The binder covered a patch of strands, loops and helices on a putative 3-methyladenine DNA glycosylase from the Terrabacteria group, where exposed aromatic and aliphatic side chains lay among charged ones. It was a 91-residue minibinder that met this surface with two helices.

Target sequence: MSAWPTESEPIPGVTGARVEREFFDRDPREAASELLGTILLSRAGGGLTGGRIVETEAYLGSDDPGSHAATRGITVRNAVMYGPPGSVYVYFTYGNHHMLNLVCGPEGVAGAVLIRALEPLVGVGTMRARRPGRADHELTNGPGKLASALGVDLTHNGGVLGEGDLAVYHASGPFNHEVSKSGRVGLGAGFELELRYFLTGSPYVSRGRTGPPTQRRSRAHRHRN

Starting binder: LSEEQIEELEDLLEMLDDNQKELFKTIGKLQAQIERLKKEVEEARKAGDEKKLKKTIRDLINSKVVLVITKYIVIDMVIYNARKMEEVLEE

In silico complex, binder last:
Amino acid sequence: MSAWPTESEPIPGVTGARVEREFFDRDPREAASELLGTILLSRAGGGLTGGRIVETEAYLGSDDPGSHAATRGITVRNAVMYGPPGSVYVYFTYGNHHMLNLVCGPEGVAGAVLIRALEPLVGVGTMRARRPGRADHELTNGPGKLASALGVDLTHNGGVLGEGDLAVYHASGPFNHEVSKSGRVGLGAGFELELRYFLTGSPYVSRGRTGPPTQRRSRAHRHRN
Amino acid sequence: LSEEQIEELEDLLEMLDDNQKELFKTIGKLQAQIERLKKEVEEARKAGDEKKLKKTIRDLINSKVVLVITKYIVIDMVIYNARKMEEVLEE
């Protein structure tokens, strides 16, 4: 598989320069905020899809009670989270959802940004085929939804941004936006930390609520993935 | 058993079926990817393309590791589901 272009625009008028791995060699909070407005592209599943990142969550590793690293330490399942910056960390939830994370910070330190929602911009027809019966604003307004729309699954776990099926690009022109913060969605612990970032007023932000999962939603899904 | 408990058990069984289907689909994709990468390693070796050979070997190793991880997830899913069903039966 050929690398994604660094200097050409894969989607003229939409994408600018590729976001390089060095971007992710920083605190997950900084990466999560600065990823807002960038363009996530996927060629997974044989079609080009993508959108503007409108909502992220930072996970700080072993100091963060809401992260996999804090609850279980390093495991076979979460080992990618300790990888080099710009690694792709995908996990599967028991609610049949894939969760796309981008690894941040130096190798050996757990840290990641969960991509929670996109504004769909590229390959919207392919997204509709993957998520039939959904309005366009519901194609990618949640982490499981956007993973499905982009064709992301466990085969992408441990990949490298820009080398496999996934890449992140700056937007092609200025993108003025305001950033809002809140507690993270669906956590039993650590939800009071303001580590969720989103574009203020975006209609594509997920409808999840901060704090623990609701009892009706969470009986089968209460446990952290 | 109450009707609520029966409905919850039925939901858990349906979710187990959906989760198994997705995980086995992923196992199949990984097995096919591994076979493609084995061929690409051989092609890169014959062509003498050292840069491609190293990258393709890394991708092959990663795919094999993810296949193992996915198999562990299946085992954990069975254990998790059994525990959840026992919790419902004890309510």

At the start, binder helix 1 lay against the target's F92, Y94, N96, H98 and D153 through T155, and also reached R219. Helix 2 met the target's V76, R77, Y94, L154, N157 and G158. Each design below was made from the best one so far, called the parent. All structures and binding effects here were computed, and would need experiments to confirm them.

## Design 1: Q33R

With Q33R, the predicted interface became stronger. Glutamine at this helix 1 position had only grazed the target's T155, whereas arginine hydrogen-bonded to its backbone. The longer side chain probably brought a donor within reach of the carbonyl. R33 was carried forward.

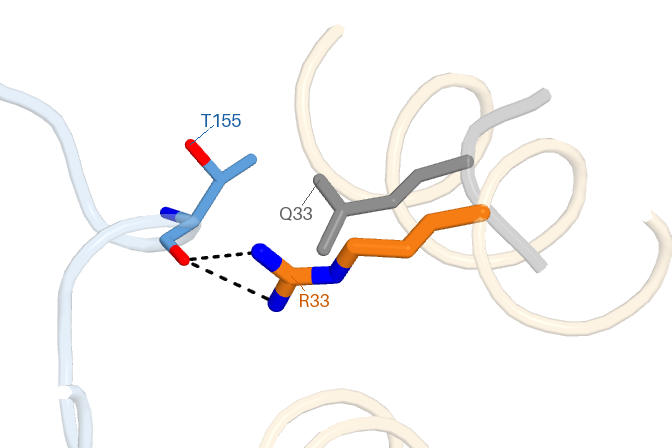
Q33R beside target T155, with the old side chain in gray, the new one in orange and target residues in blue. Only one of the repeated predictions is pictured each time, with dashes for its possible hydrogen bonds; the discussion ignores those that don't recur across predictions.

## Design 2: E8R

After E8R, the modelled complex stayed about as stable as before. E8, on helix 1, had formed a salt bridge with target R219 in the starting model, but had no lasting contact in this parent, and arginine found none either. Binder D11 lost its packing against target A220 at no evident cost. The parent was kept.

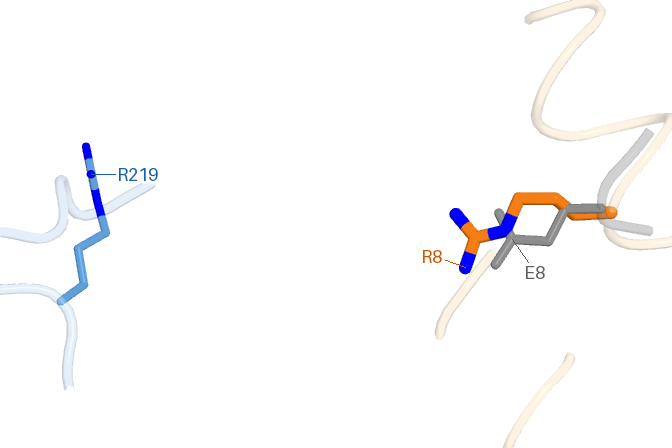
E8R shown with target R219.

## Design 3: D17E and M77S

The computed outcome of D17E with M77S was a more stable complex. Position 17 on helix 1 made no consistent contact with either acid. On helix 2, serine rested against target Y94, as methionine had. A smaller residue may have suited the space beside that ring, but the contacts showed no clear cause, and neither replacement was tested alone. Both went into the new parent.

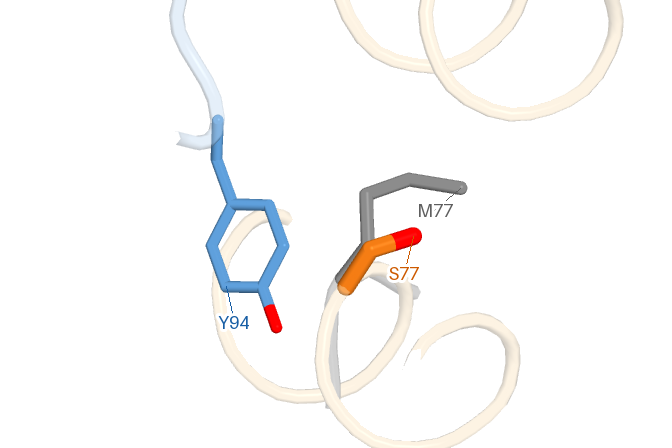
M77S next to target Y94.

## Design 4: E7V and K29R

Engineered into the parent, E7V and K29R greatly loosened predicted binding. Both sat on helix 1. Valine gave up the salt bridge and packing that E7 had made with target R219, while arginine kept lysine's salt bridge to target D153 and its contact with T155. Binder I73 also came away from target R77. The missing charge pair could have mattered, but this design alone could not separate the two replacements. Both were dropped.

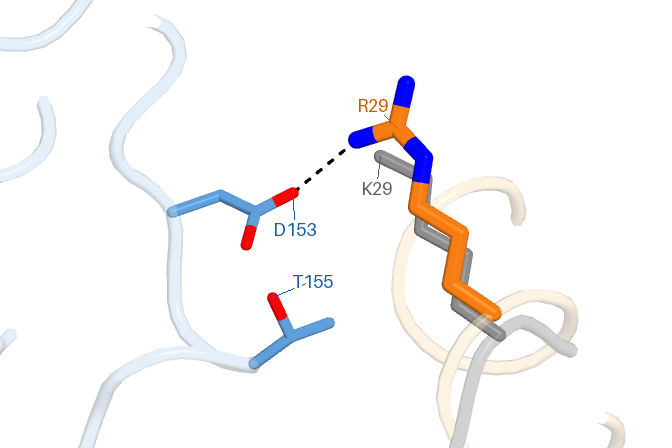
K29R with target D153 and T155.

## Design 5: L23W

The L23W variant's modelled affinity was far lower than the parent's. Leucine on helix 1 had nestled against target F92, a good hydrophobic match. With tryptophan, the binder could not be placed reliably, so its new contacts were unknown. The large indole plausibly did not fit there, and L23 stayed.

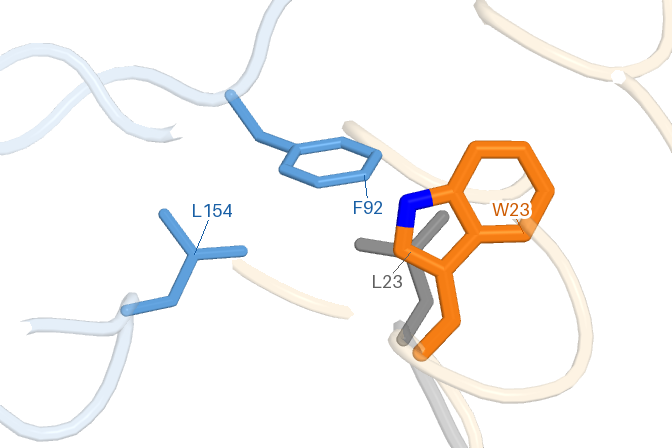
L23W with target F92 and L154.

## Design 6: E8R

Tried on the updated parent, E8R left expected affinity essentially as it was. Neither glutamate nor arginine held on to the target from this early part of helix 1, which probably explained why reversing the charge mattered so little. It was not adopted.

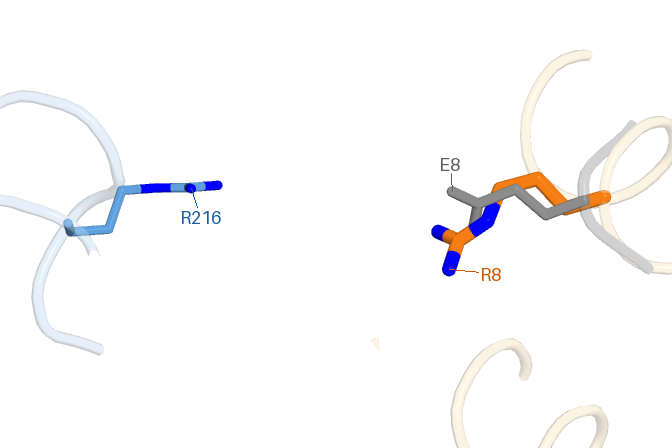
E8R shown with target R216.

## Design 7: N81H

With N81H, the computed interface grew stronger. Asparagine on helix 2 had lacked a regular partner, but histidine packed against target Y94, as one ring readily does against another. Elsewhere, binder M15 gained contact with target G95, binder N19 a hydrogen bond to target N96, and binder N62 one to the backbone of target N157. The benefit may therefore have included better seating of both helices. H81 joined the parent.

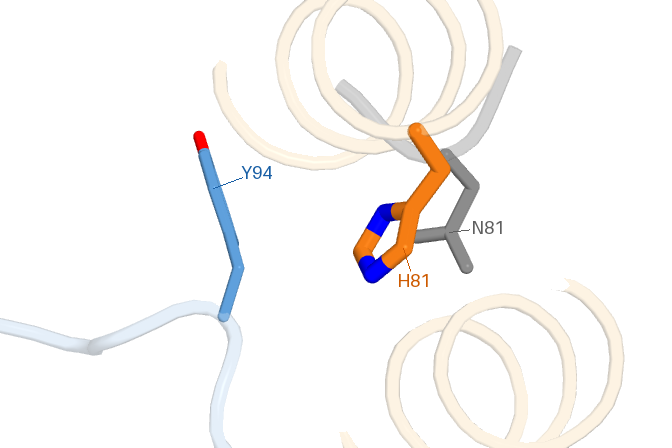
N81H beside target Y94.

## Design 8: D76G

Owing to D76G, the modelled complex weakened. Aspartate on helix 2 had made a salt bridge with target R77, and had both hydrogen-bonded to and packed against Y94. Glycine kept only a glancing contact with Y94. Losing those interactions was the likely cost, perhaps along with glycine's poor tendency to form helices. D76 was retained.

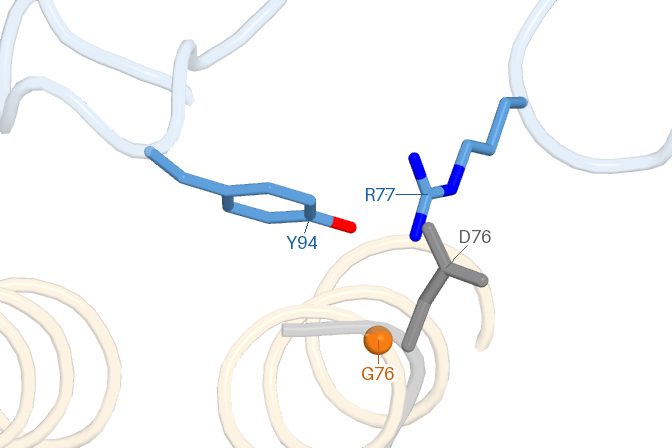
D76G with target R77 and Y94.

## Design 9: E8R

The predicted outcome of E8R, now alongside H81, was a practically unchanged complex. Once again, neither side chain at this helix 1 position engaged the target consistently, and the parent stood.

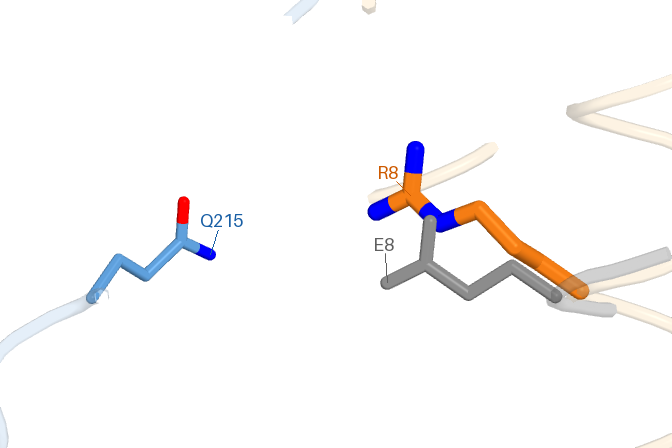
E8R shown with target Q215.

## Design 10: N62Q and D76G

Built into helix 2 together, N62Q and D76G loosened computed binding severely. N62 had hydrogen-bonded to the backbone of target N157 and lain against G158, while D76 had held target R77 and Y94. No trustworthy bound arrangement emerged for the variant. The drop exceeded that of D76G alone, suggesting that glutamine's extra length added harm in this background, although N62Q was never tried by itself. Neither was kept.

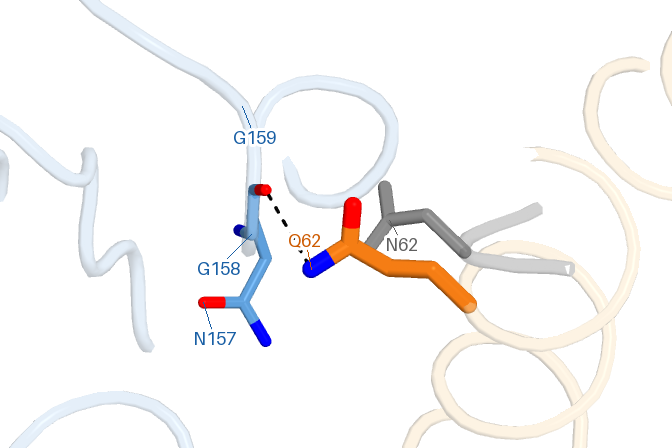
N62Q with target N157, G158 and G159.

## Design 11: S77L

The S77L variant's predicted affinity fell far below the parent's. Leucine still touched target Y94 from helix 2, but the neighbouring binder D76 lost its hydrogen bond to that tyrosine. Binder M15 also left target G95, and binder N19 lost a hydrogen bond to target N96. A bulky, branched residue may have shifted the fit around this loop, consistent with serine having done well in place of methionine, albeit in a paired change. S77 remained.

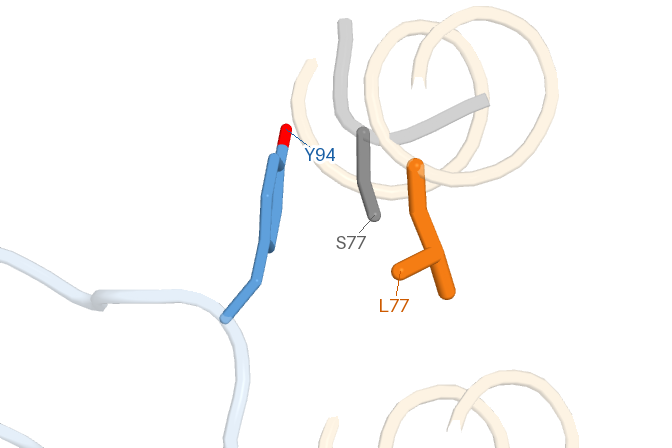
S77L next to target Y94.

## Design 12: E8K

E8K left modelled affinity about where it was. Lysine, like glutamate and arginine, found no stable partner from this spot on helix 1, so the position appeared indifferent to the sign of its charge. The parent kept E8.

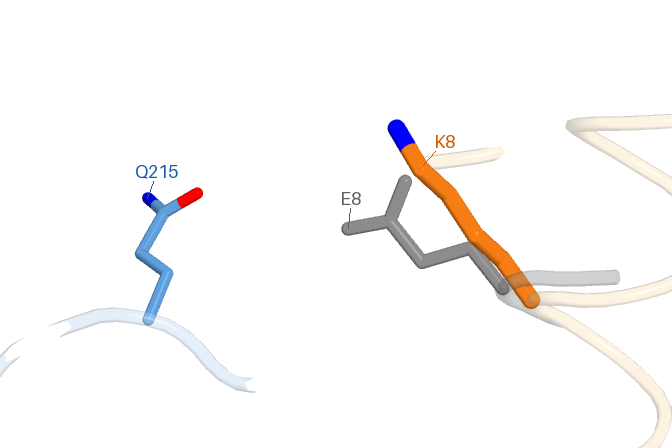
E8K shown with target Q215.

## Design 13: I73E

With I73E, the interface was predicted to become stronger. Isoleucine on helix 2 had packed against target R77 and L154. Glutamate kept the R77 packing and added a salt bridge to it, while also touching and hydrogen-bonding to Y94. A carboxylate seemed to suit this site because it could pair with both a guanidinium and a tyrosine hydroxyl.

Binder V66 and T70 took up the packing against target L154, and binder I69 met target R77. In exchange, target Y94 lost its hydrogen bond with binder D76 and its contact with binder H81. E73 was carried forward.

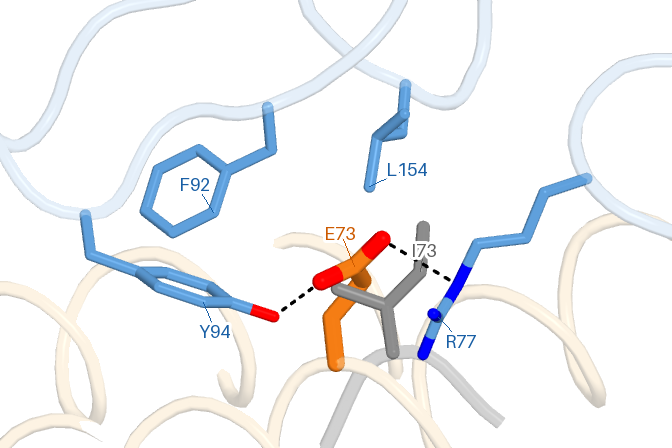
I73E among target R77, F92, Y94 and L154.

## Design 14: Y80V

Owing to Y80V, the computed complex weakened sharply. The tyrosine on helix 2 had leaned against target Y94, which the short valine no longer reached. Binder H81 regained contact with Y94 and binder E22 met target F92, while binder N19 rearranged its hydrogen bonding to target N96 and binder V66 left target L154. The new contacts apparently could not make up for the missing ring. Y80 stayed.

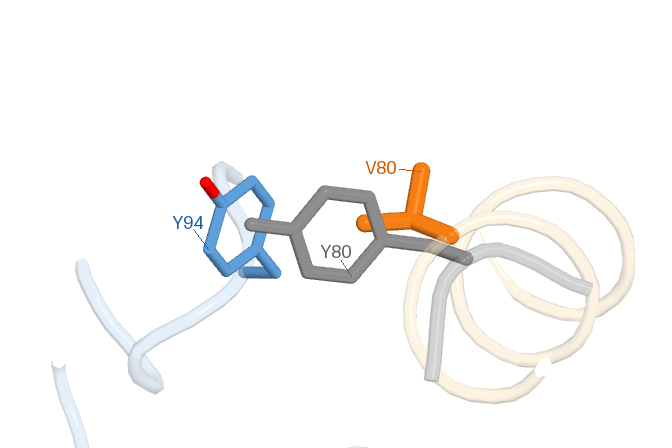
Y80V beside target Y94.

## Design 15: D18R

The expected outcome of D18R was a complex of much the same stability. Both aspartate and arginine merely brushed target N96 from helix 1, probably too lightly for charge or length to count. The replacement was not taken up.

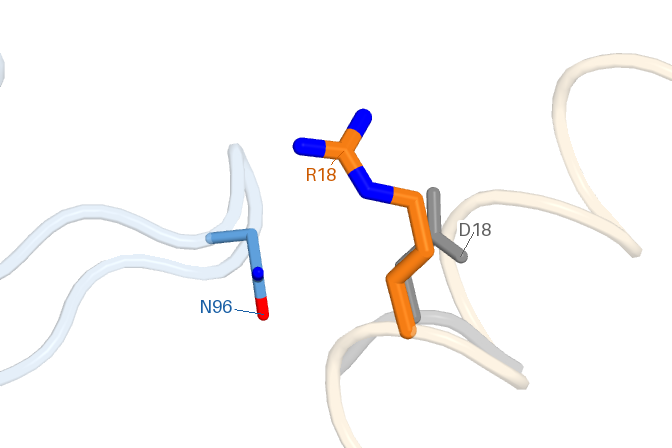
D18R near target N96.

## Design 16: K29R

Introduced alone into the parent, K29R greatly loosened predicted binding. Arginine preserved this helix 1 position's salt bridge with target D153 and its packing against T155. Farther away, however, binder M15 lost target G95, and binder E73 and D76 stopped packing against target Y94. The local contacts did not explain the loss, though accommodating the broader guanidinium may have displaced the binder. The result also suggested that K29R could have sufficed for the drop in design 4. K29 was retained.

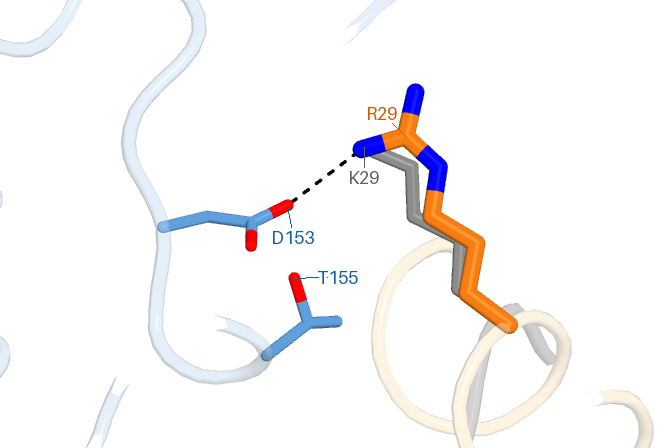
K29R with target D153 and T155.

## Design 17: D11L

The D11L variant's computed affinity was lower than the parent's. Aspartate on helix 1 had packed against target R219 and formed salt bridges with R219 and R222. Leucine lay against target H223 instead, while binder E8 picked up target R219 and binder Y72 met target V76. That packing was seemingly a poor trade for an acid facing arginines, and D11 stayed.

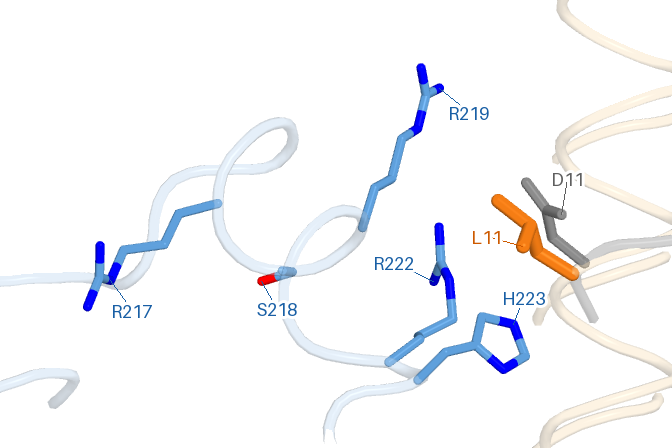
D11L with target R217, S218, R219, R222 and H223.

## The resulting binder

Design 13 was the best overall, carrying D17E, Q33R, I73E, M77S and N81H. Its predicted binding was far better than that of the starting binder, and its interface was modelled with confidence.

Final sequence: LSEEQIEELEDLLEMLEDNQKELFKTIGKLQARIERLKKEVEEARKAGDEKKLKKTIRDLINSKVVLVITKYEVIDSVIYHARKMEEVLEE

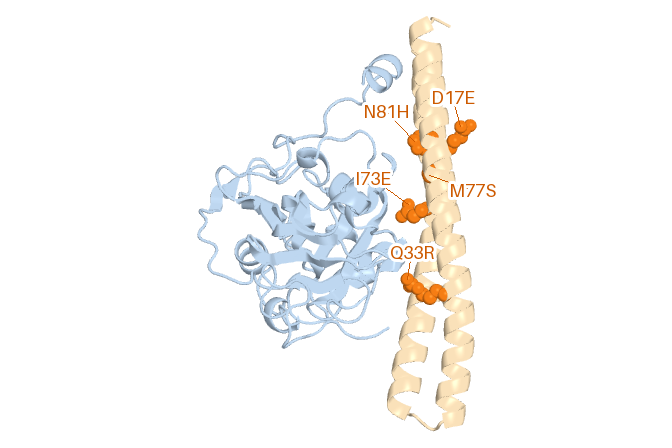
The whole final complex, with the target in pale blue, the binder in pale orange and side chains that differ from the start as orange spheres.

On helix 2, the predictions favored surrounding target R77 and Y94 with acids at binder positions 73 and 76, a small serine at 77 and an aromatic ring at 80. Histidine at 81 helped when introduced, although its contact did not persist. On helix 1, they favored an acid at 11 facing target R219 and R222, leucine at 23 against target F92, lysine at 29 for target D153, and arginine at 33 for the backbone of target T155. Binder N19 and N62 supplied further hydrogen bonds, and L30, V66, I69 and T70 supplied packing, though none of these was varied alone.

Charge reversals at binder positions 8 and 18 made little computed difference. The predictions argued against tryptophan at 23, leucine at 77, removing the acids at 11 or 76, and trimming away the ring at 80. They also disfavored arginine at 29, even though it kept the same local contacts as lysine.